# A helical minibinder for a lysine- and arginine-rich arrestin surface

The site poses a problem of charge and shape: it is mostly loop, crowded with lysines and arginines, and offers only scattered hydrophobic side chains to grip. It belongs to arrestin domain-containing protein 3-like isoform X1 of *Kryptolebias marmoratus*, and the sequence used may be just one domain. All structures here are predictions, and every ranking reflects computed rather than measured binding.

Target: MFKKTINNFNIHFDAVNERSTFSSGDVIRGQVSFDLTKETEISSVMMRLRGGASVHWSSSAWKMYRNHYSAEEDYFDHKSALIHEGPGEGKGKLPAGRHVYPFTWLLPRGDFPSSFRGPHGHISYTLTVAIRRPWRLSKDFVTELNFVNHGNVDQPELWRLRSRAPTADACAACGAPRVPSQ

Starting binder: DVREDLKILYDNFTYLKSLMQSGGADKEEIQDMADEIFDDIEDLMKKNKDNPAVVARLRKLMAELMKIRSQ

Predicted structure:
Amino acid sequence: MFKKTINNFNIHFDAVNERSTFSSGDVIRGQVSFDLTKETEISSVMMRLRGGASVHWSSSAWKMYRNHYSAEEDYFDHKSALIHEGPGEGKGKLPAGRHVYPFTWLLPRGDFPSSFRGPHGHISYTLTVAIRRPWRLSKDFVTELNFVNHGNVDQPELWRLRSRAPTADACAACGAPRVPSQ
Amino acid sequence: DVREDLKILYDNFTYLKSLMQSGGADKEEIQDMADEIFDDIEDLMKKNKDNPAVVARLRKLMAELMKIRSQ
């Protein structure tokens, strides 16, 4: 069978509460680990923390004539390096074996809505680790965070985003709550 | 960015074929590079599962790669 160079990727989070939830302003601590089957040139290992909302729906009375609407909003998009080329790191080559990189991140402060997934939209928070090698595709590992806004459990940003749809004035039958807009 | 990813993939596949033709790499190096290209193809097929044209092109590359690997 085909052999993979990067194996056993894992993100471990330290001291997570019993529900494994995160909130605005939390400090996320943990470590990223993976195994290399051989000495490998790695140009970077980057972490990307994103939060955002997405909505989509289609309007159709007929199967052949569907109209689609989608909209997205980014709350934050932060990047940090776990490994970057540095004078003491030995030119980007990592030996075979297990590699472990601790991380600490402060989640952005703000009134960001809780994680949510529904039939016509979602609010998601993701932590992506990208392992980059020269002349190769980036190997991306995505983990979703369960984000909770303790002050407001309603989904006001998702309703605001849905009200921007071209068919929003006709979407009263979608079961969406009333939107305060002009 | 599927276009950029495909360019990287095709460039690497072309390089592999070039190495095989020139005799400049041993069998283990050829197999190692084929294994890495296969991993990239799988990743791209997952990322583009809703694009039948891209998946079809990737399946053709995978079939070629499996012939190389089976030596």

In the 71-residue starting binder, helix 1 lies against the target's Trp135 to Leu137, and helix 3 touches the target's Phe2. Helix 2 presents a row of carboxylates to the target's Lys4, Lys38, Arg133, Arg136 and Lys139. Each round makes substitutions in the binder and is compared with the working design, the best so far.

## Helix 1 and the acidic face of helix 2

The first round puts threonine in place of Ile8, and the rank hardly moves. Isoleucine rests on the target's Arg136 and Leu137, while the smaller threonine reaches only Leu137. The salt bridges from binder Asp32 to target Lys38 and from binder Asp39 to target Lys4 also disappear, at no evident cost. Ile8 stays.

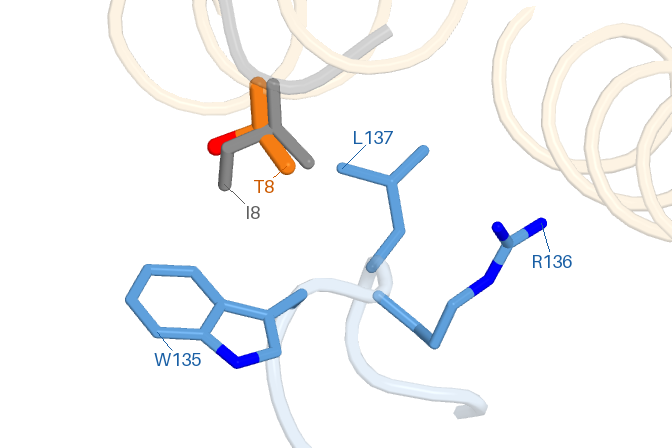
Threonine (orange) in place of Ile8 (gray), with the target's Trp135, Arg136 and Leu137 in blue. The close-ups each come from a single predicted structure, whose polar contacts are dashed; the text goes by what most predictions agree on, which may be fewer bonds.

Aspartate in place of Glu42 also ranks about the same. Both acids only graze the target's Lys4, so shortening the side chain changes little, and the glutamate is retained.

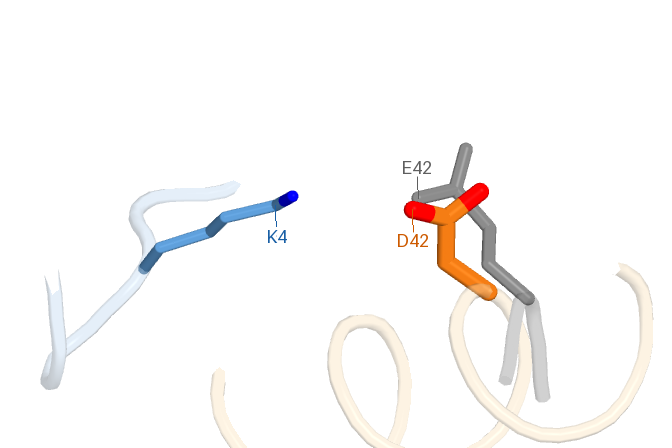
Aspartate in place of Glu42, near the target's Lys4.

Asparagine in place of Asp35, together with histidine in place of Glu36, ranks lower. Asp35 had packed against the target's Phe2 and Lys3 and hydrogen-bonded to the Lys3 backbone, while Glu36 engaged the target's Thr5, Arg133 and Arg136. The variant cannot be placed reliably, so its contacts are unknown. Losing neighboring negative charges is a plausible cause, but the substitutions cannot be separated.

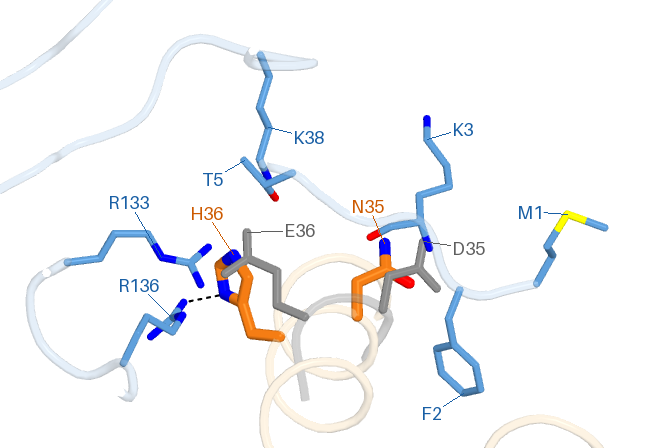
Asparagine in place of Asp35 and histidine in place of Glu36, with the target's Phe2, Lys3, Thr5, Arg133 and Arg136.

With valine in place of Ile37, the design ranks higher and becomes the working design. Isoleucine merely brushes the target's Arg136, and valine makes no consistent target contact. Binder Asp40 gains a salt bridge to target Lys139, while Glu36 loses a backbone hydrogen bond to Arg136. The benefit is probably indirect, perhaps a change in how helix 2 settles.

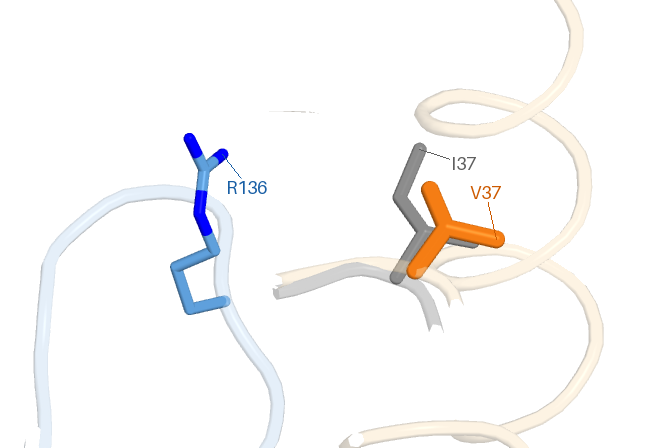
Valine in place of Ile37, near the target's Arg136.

Asparagine in place of Glu36 leaves the rank about level and is not adopted. The glutamate's links to the target's Thr5 and Arg133 give way to hydrogen bonding and packing with Arg136. Binder Asp39 picks up a salt bridge to that arginine, while Asp40 loses its bridge to Lys139. A neutral amide seems able to serve here.

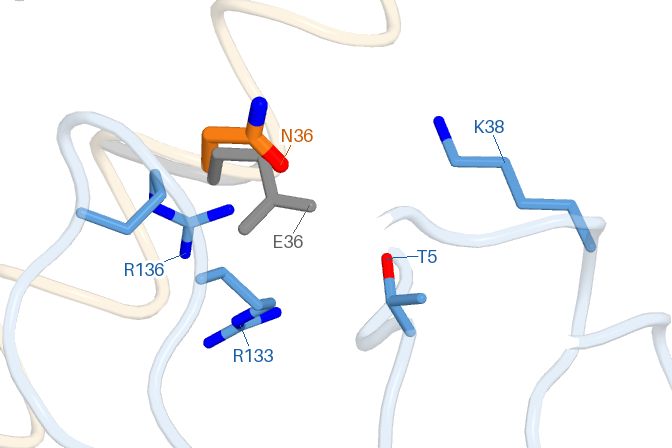
Asparagine in place of Glu36, among the target's Thr5, Lys38, Arg133 and Arg136.

Isoleucine in place of Leu9 ranks higher and is carried forward. Leucine has no stable contact with the target, but its beta-branched isomer packs against the target's Leu137, plausibly improving the hydrophobic cover there. Binder Glu36, Asp39 and Asp40 also gain contacts with target Arg136. In exchange, Glu36 releases Thr5 and Arg133, and Asp32 loses its salt bridge to Lys38.

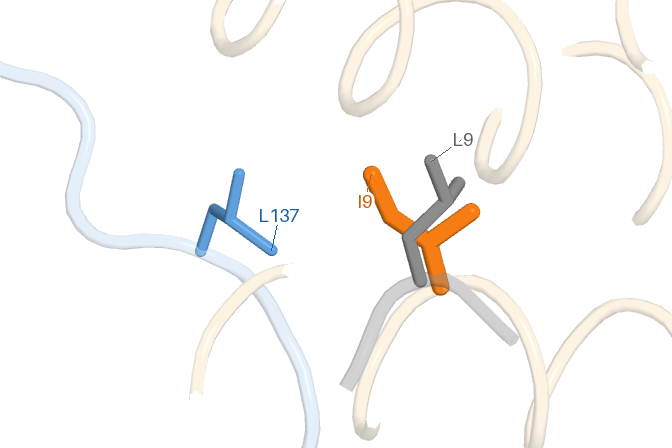
Isoleucine in place of Leu9, beside the target's Leu137.

Tyrosine in place of Asp32 ranks far lower. The aspartate only skims the target's Lys3 and Lys38, whereas tyrosine packs on Lys38 and hydrogen-bonds to it. Binder Glu36 shifts from Lys38 back to Thr5 and Arg133, and Asp40 stops packing on Arg136. These contacts do not explain so large a fall, though the lost negative charge may contribute.

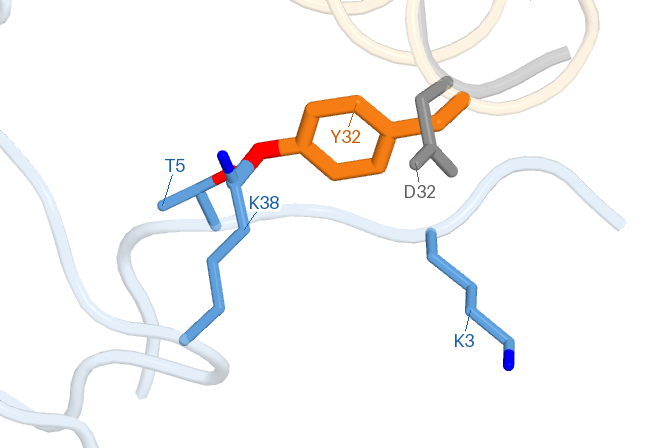
Tyrosine in place of Asp32, with the target's Lys3, Thr5 and Lys38.

## The Arg136 loop and the strand beyond it

The next round combines asparagine in place of Glu36 with glutamate in place of Asp43, and it ranks higher. Asn36 gives up the glutamate's salt bridge to target Lys38, which binder Asp32 takes over, and stays against Arg136. Glu43 keeps the aspartate's packing and salt bridge with target Lys139 and reaches the backbone of target Asp140, despite approaching that residue's like charge. Binder Lys47 gains a hydrogen bond to the target's Ser138 backbone, and Asp39 packs on Lys4.

Both substitutions enter the working design. Asn36 alone was neutral earlier, which hints at the longer acid, but that was before Ile9, and Glu43 is never tested alone.

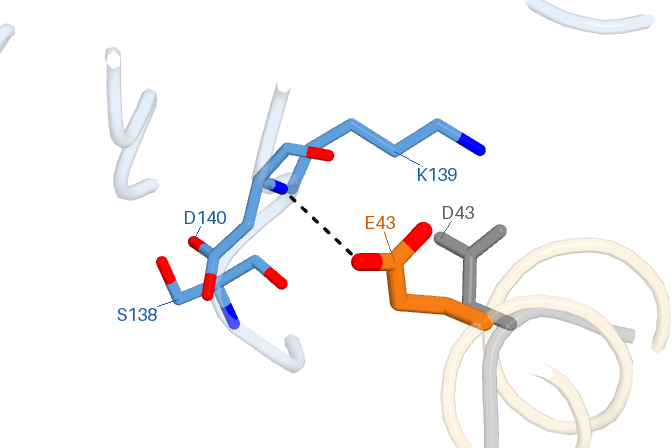
Glutamate in place of Asp43, with the target's Ser138, Lys139 and Asp140.

Leucine in place of Asp40 sends the design far lower. The aspartate packs against the target's Arg136 and Leu137 and pairs with the arginine's charge. No trustworthy pose emerges for the variant. Leucine might suit Leu137, but it cannot replace the salt bridge, which is the likely difficulty.

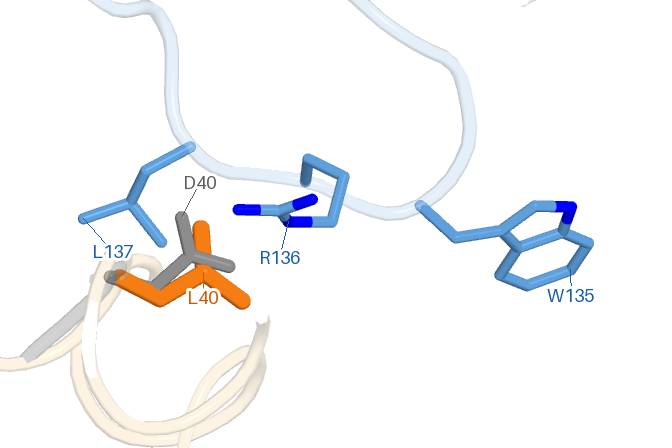
Leucine in place of Asp40, laid onto the earlier design's pose beside the target's Trp135, Arg136 and Leu137.

Lysine in place of Glu43 ranks lower. It still packs on the target's Lys139 and finds the Leu137 backbone, but it trades a salt bridge for a positive charge close to Arg133, Arg136 and Lys139. Binder Lys47 also loses its hold on target Ser138 and Asp140. Repulsion probably outweighs the gains, which include a salt bridge from binder Asp39 to Lys4.

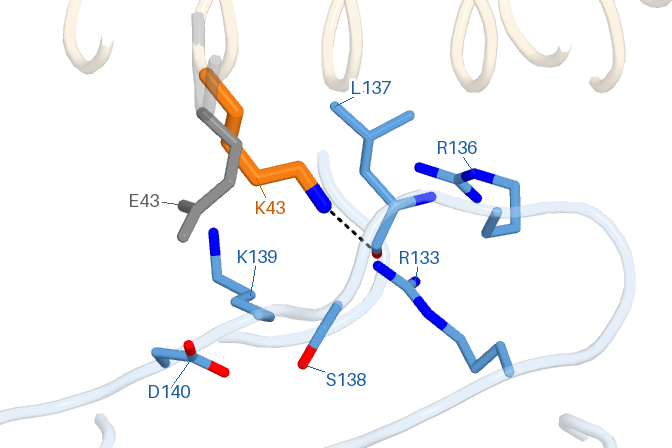
Lysine in place of Glu43, near the target's Arg133, Arg136, Leu137 and Lys139.

## Around Phe2 and across to Lys139

Glutamine in place of Arg69 makes little difference to the rank. It gives up the arginine's packing and hydrogen bond with the target's Met1 but still touches Phe2, suggesting that the Met1 contacts are dispensable. The working design keeps Arg69.

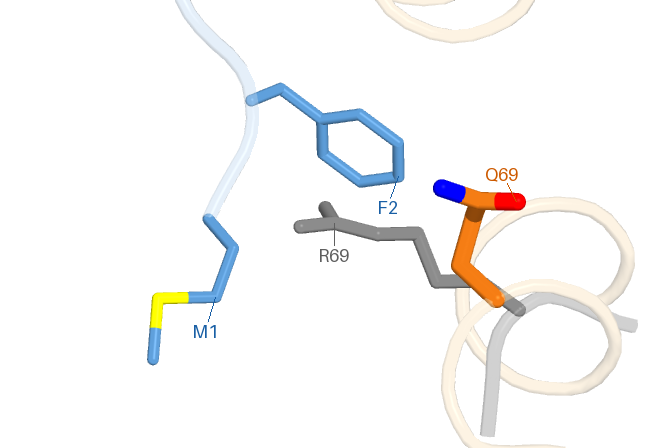
Glutamine in place of Arg69, with the target's Met1 and Phe2.

Tryptophan in place of Phe38 likewise ranks about the same and is set aside. Either ring packs against the target's Phe2, and the larger one finds no new partner. Binder Asp39 stops packing on target Lys4.

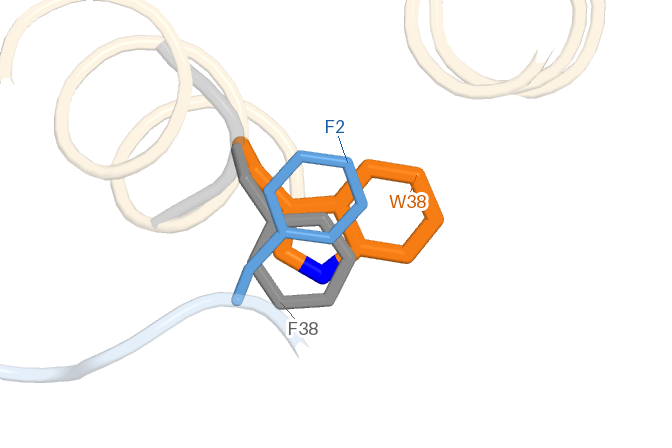
Tryptophan in place of Phe38, against the target's Phe2.

Lysine in place of Glu43, now with histidine in place of Met66, ranks lower. Histidine touches the target's Phe2 as methionine did. The lysine again sits among the target's positive charges, binder Asp39 loses its salt bridge to Lys139, and Lys47 loses contacts with Ser138 and Asp140. Since the lysine lowers the rank alone, it could account for this result.

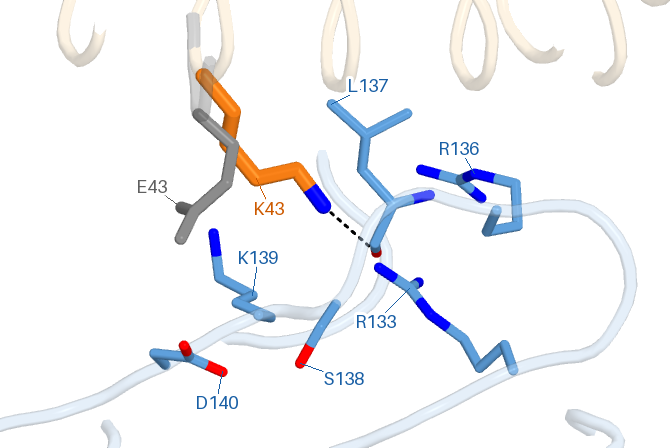
Lysine in place of Glu43, facing the target's Arg133, Arg136 and Lys139.

The rank holds roughly steady with alanine in place of Phe38 and phenylalanine in place of Leu65, and neither is kept. Alanine still touches the target's Phe2, while the new ring at 65 loses the leucine's contact with it. Binder Asp39 and Glu42 now pack on Phe2, as Arg69 lets go of it and Asp35 loses its hydrogen bond to Lys3. The packing here appears able to rearrange.

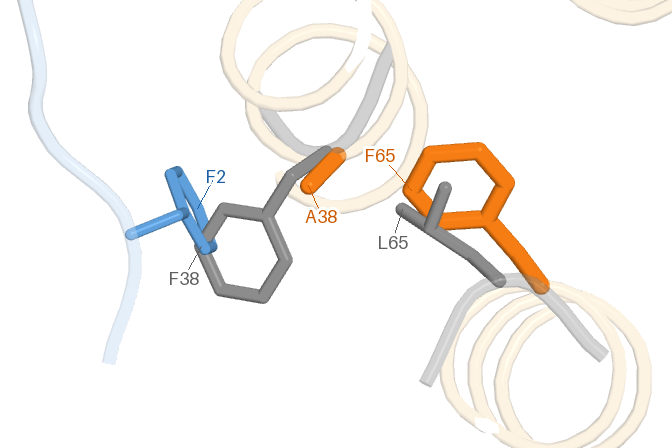
Alanine in place of Phe38 and phenylalanine in place of Leu65, around the target's Phe2.

Phenylalanine in place of Asp5, paired with tryptophan in place of Asp35, ranks far lower. Position 5 packs on the target's Leu137 either way. Trp35 retains contact with target Phe2 but loses the aspartate's packing and hydrogen bond with Lys3. Farther along, binder Glu43 and Lys47 lose contacts with target Asp140. Trading acids for bulky rings probably suits this basic surface poorly, though neither substitution is isolated.

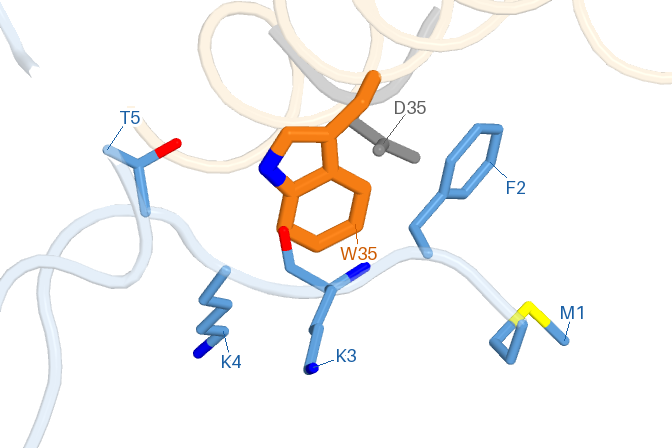
Tryptophan in place of Asp35, beside the target's Met1 to Thr5.

A lower rank follows alanine in place of Asp32 with glutamine in place of Glu43. Alanine loses the salt bridge to target Lys38. Glutamine preserves the packing on target Lys139 and the hydrogen bond to the Asp140 backbone, but not the salt bridge, and binder Lys47 loses contacts too. Charge seems to matter beyond shape, although either substitution could be responsible.

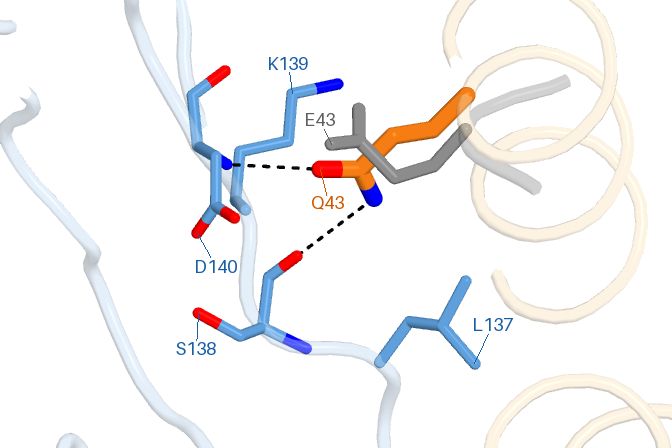
Glutamine in place of Glu43, with the target's Ser138, Lys139 and Asp140.

Tryptophan in place of Asp35, this time with leucine in place of Met66, ranks lower. The indole lies against the target's Met1 and Phe2 but again abandons Lys3. Leu66 lacks the methionine's contact with Phe2, and binder Leu65 loses its own. Losses on both helices may contribute.

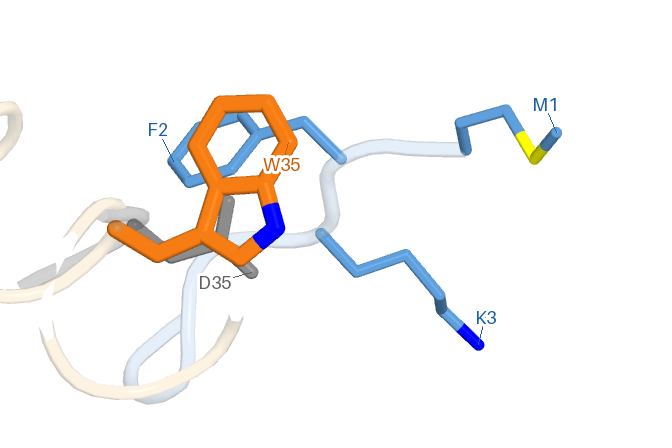
Tryptophan in place of Asp35, with the target's Met1, Phe2 and Lys3.

Methionine in place of Gln31 ranks about level and is not taken up. Glutamine scarcely reaches the target's Met1, and methionine makes no lasting contact, as befits a peripheral position. Binder Asn36 gains a backbone hydrogen bond to target Arg136 without evident benefit.

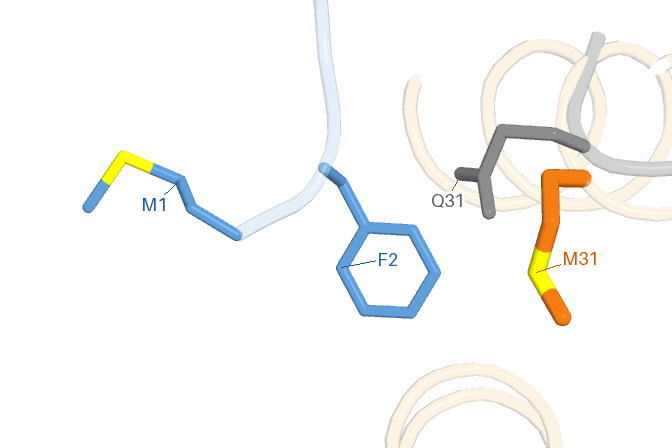
Methionine in place of Gln31, near the target's Met1 and Phe2.

## The whole interface

The best design is the one from round eight, carrying Ile9, Asn36, Val37 and Glu43. It ranks far higher than the start, and its interface is predicted with confidence.

Final binder: DVREDLKIIYDNFTYLKSLMQSGGADKEEIQDMADNVFDDIEELMKKNKDNPAVVARLRKLMAELMKIRSQ

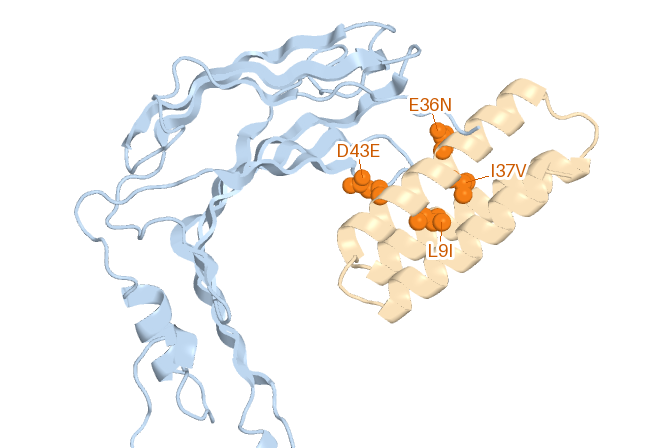
The final complex, with the target pale blue, the binder pale orange and the side chains that differ from the start as orange spheres.

The predictions favor an acidic helix 2. Binder Asp40 pairs with target Arg136, and Asp39 with Arg133, Arg136 and Lys139. Glu43 meets Lys139 and reaches the strand backbone, with Lys47 beside it pairing with target Asp140. Asp32 faces target Lys38, and Asp35 holds the Lys3 backbone. Position 36 accepts a neutral amide.

Around the target's Leu137, the models favor aliphatic packing from binder Ile8, Ile9 and Leu44, with valine at 37 apparently helping indirectly. The target's Phe2 is covered by binder Phe38, Leu65, Met66 and Arg69, a more forgiving patch where no substitution tried raises the rank.

The predictions argue against lysine at 43, leucine at 40 and tyrosine at 32. They also disfavor every variant that replaces Asp35, although that residue is never changed alone.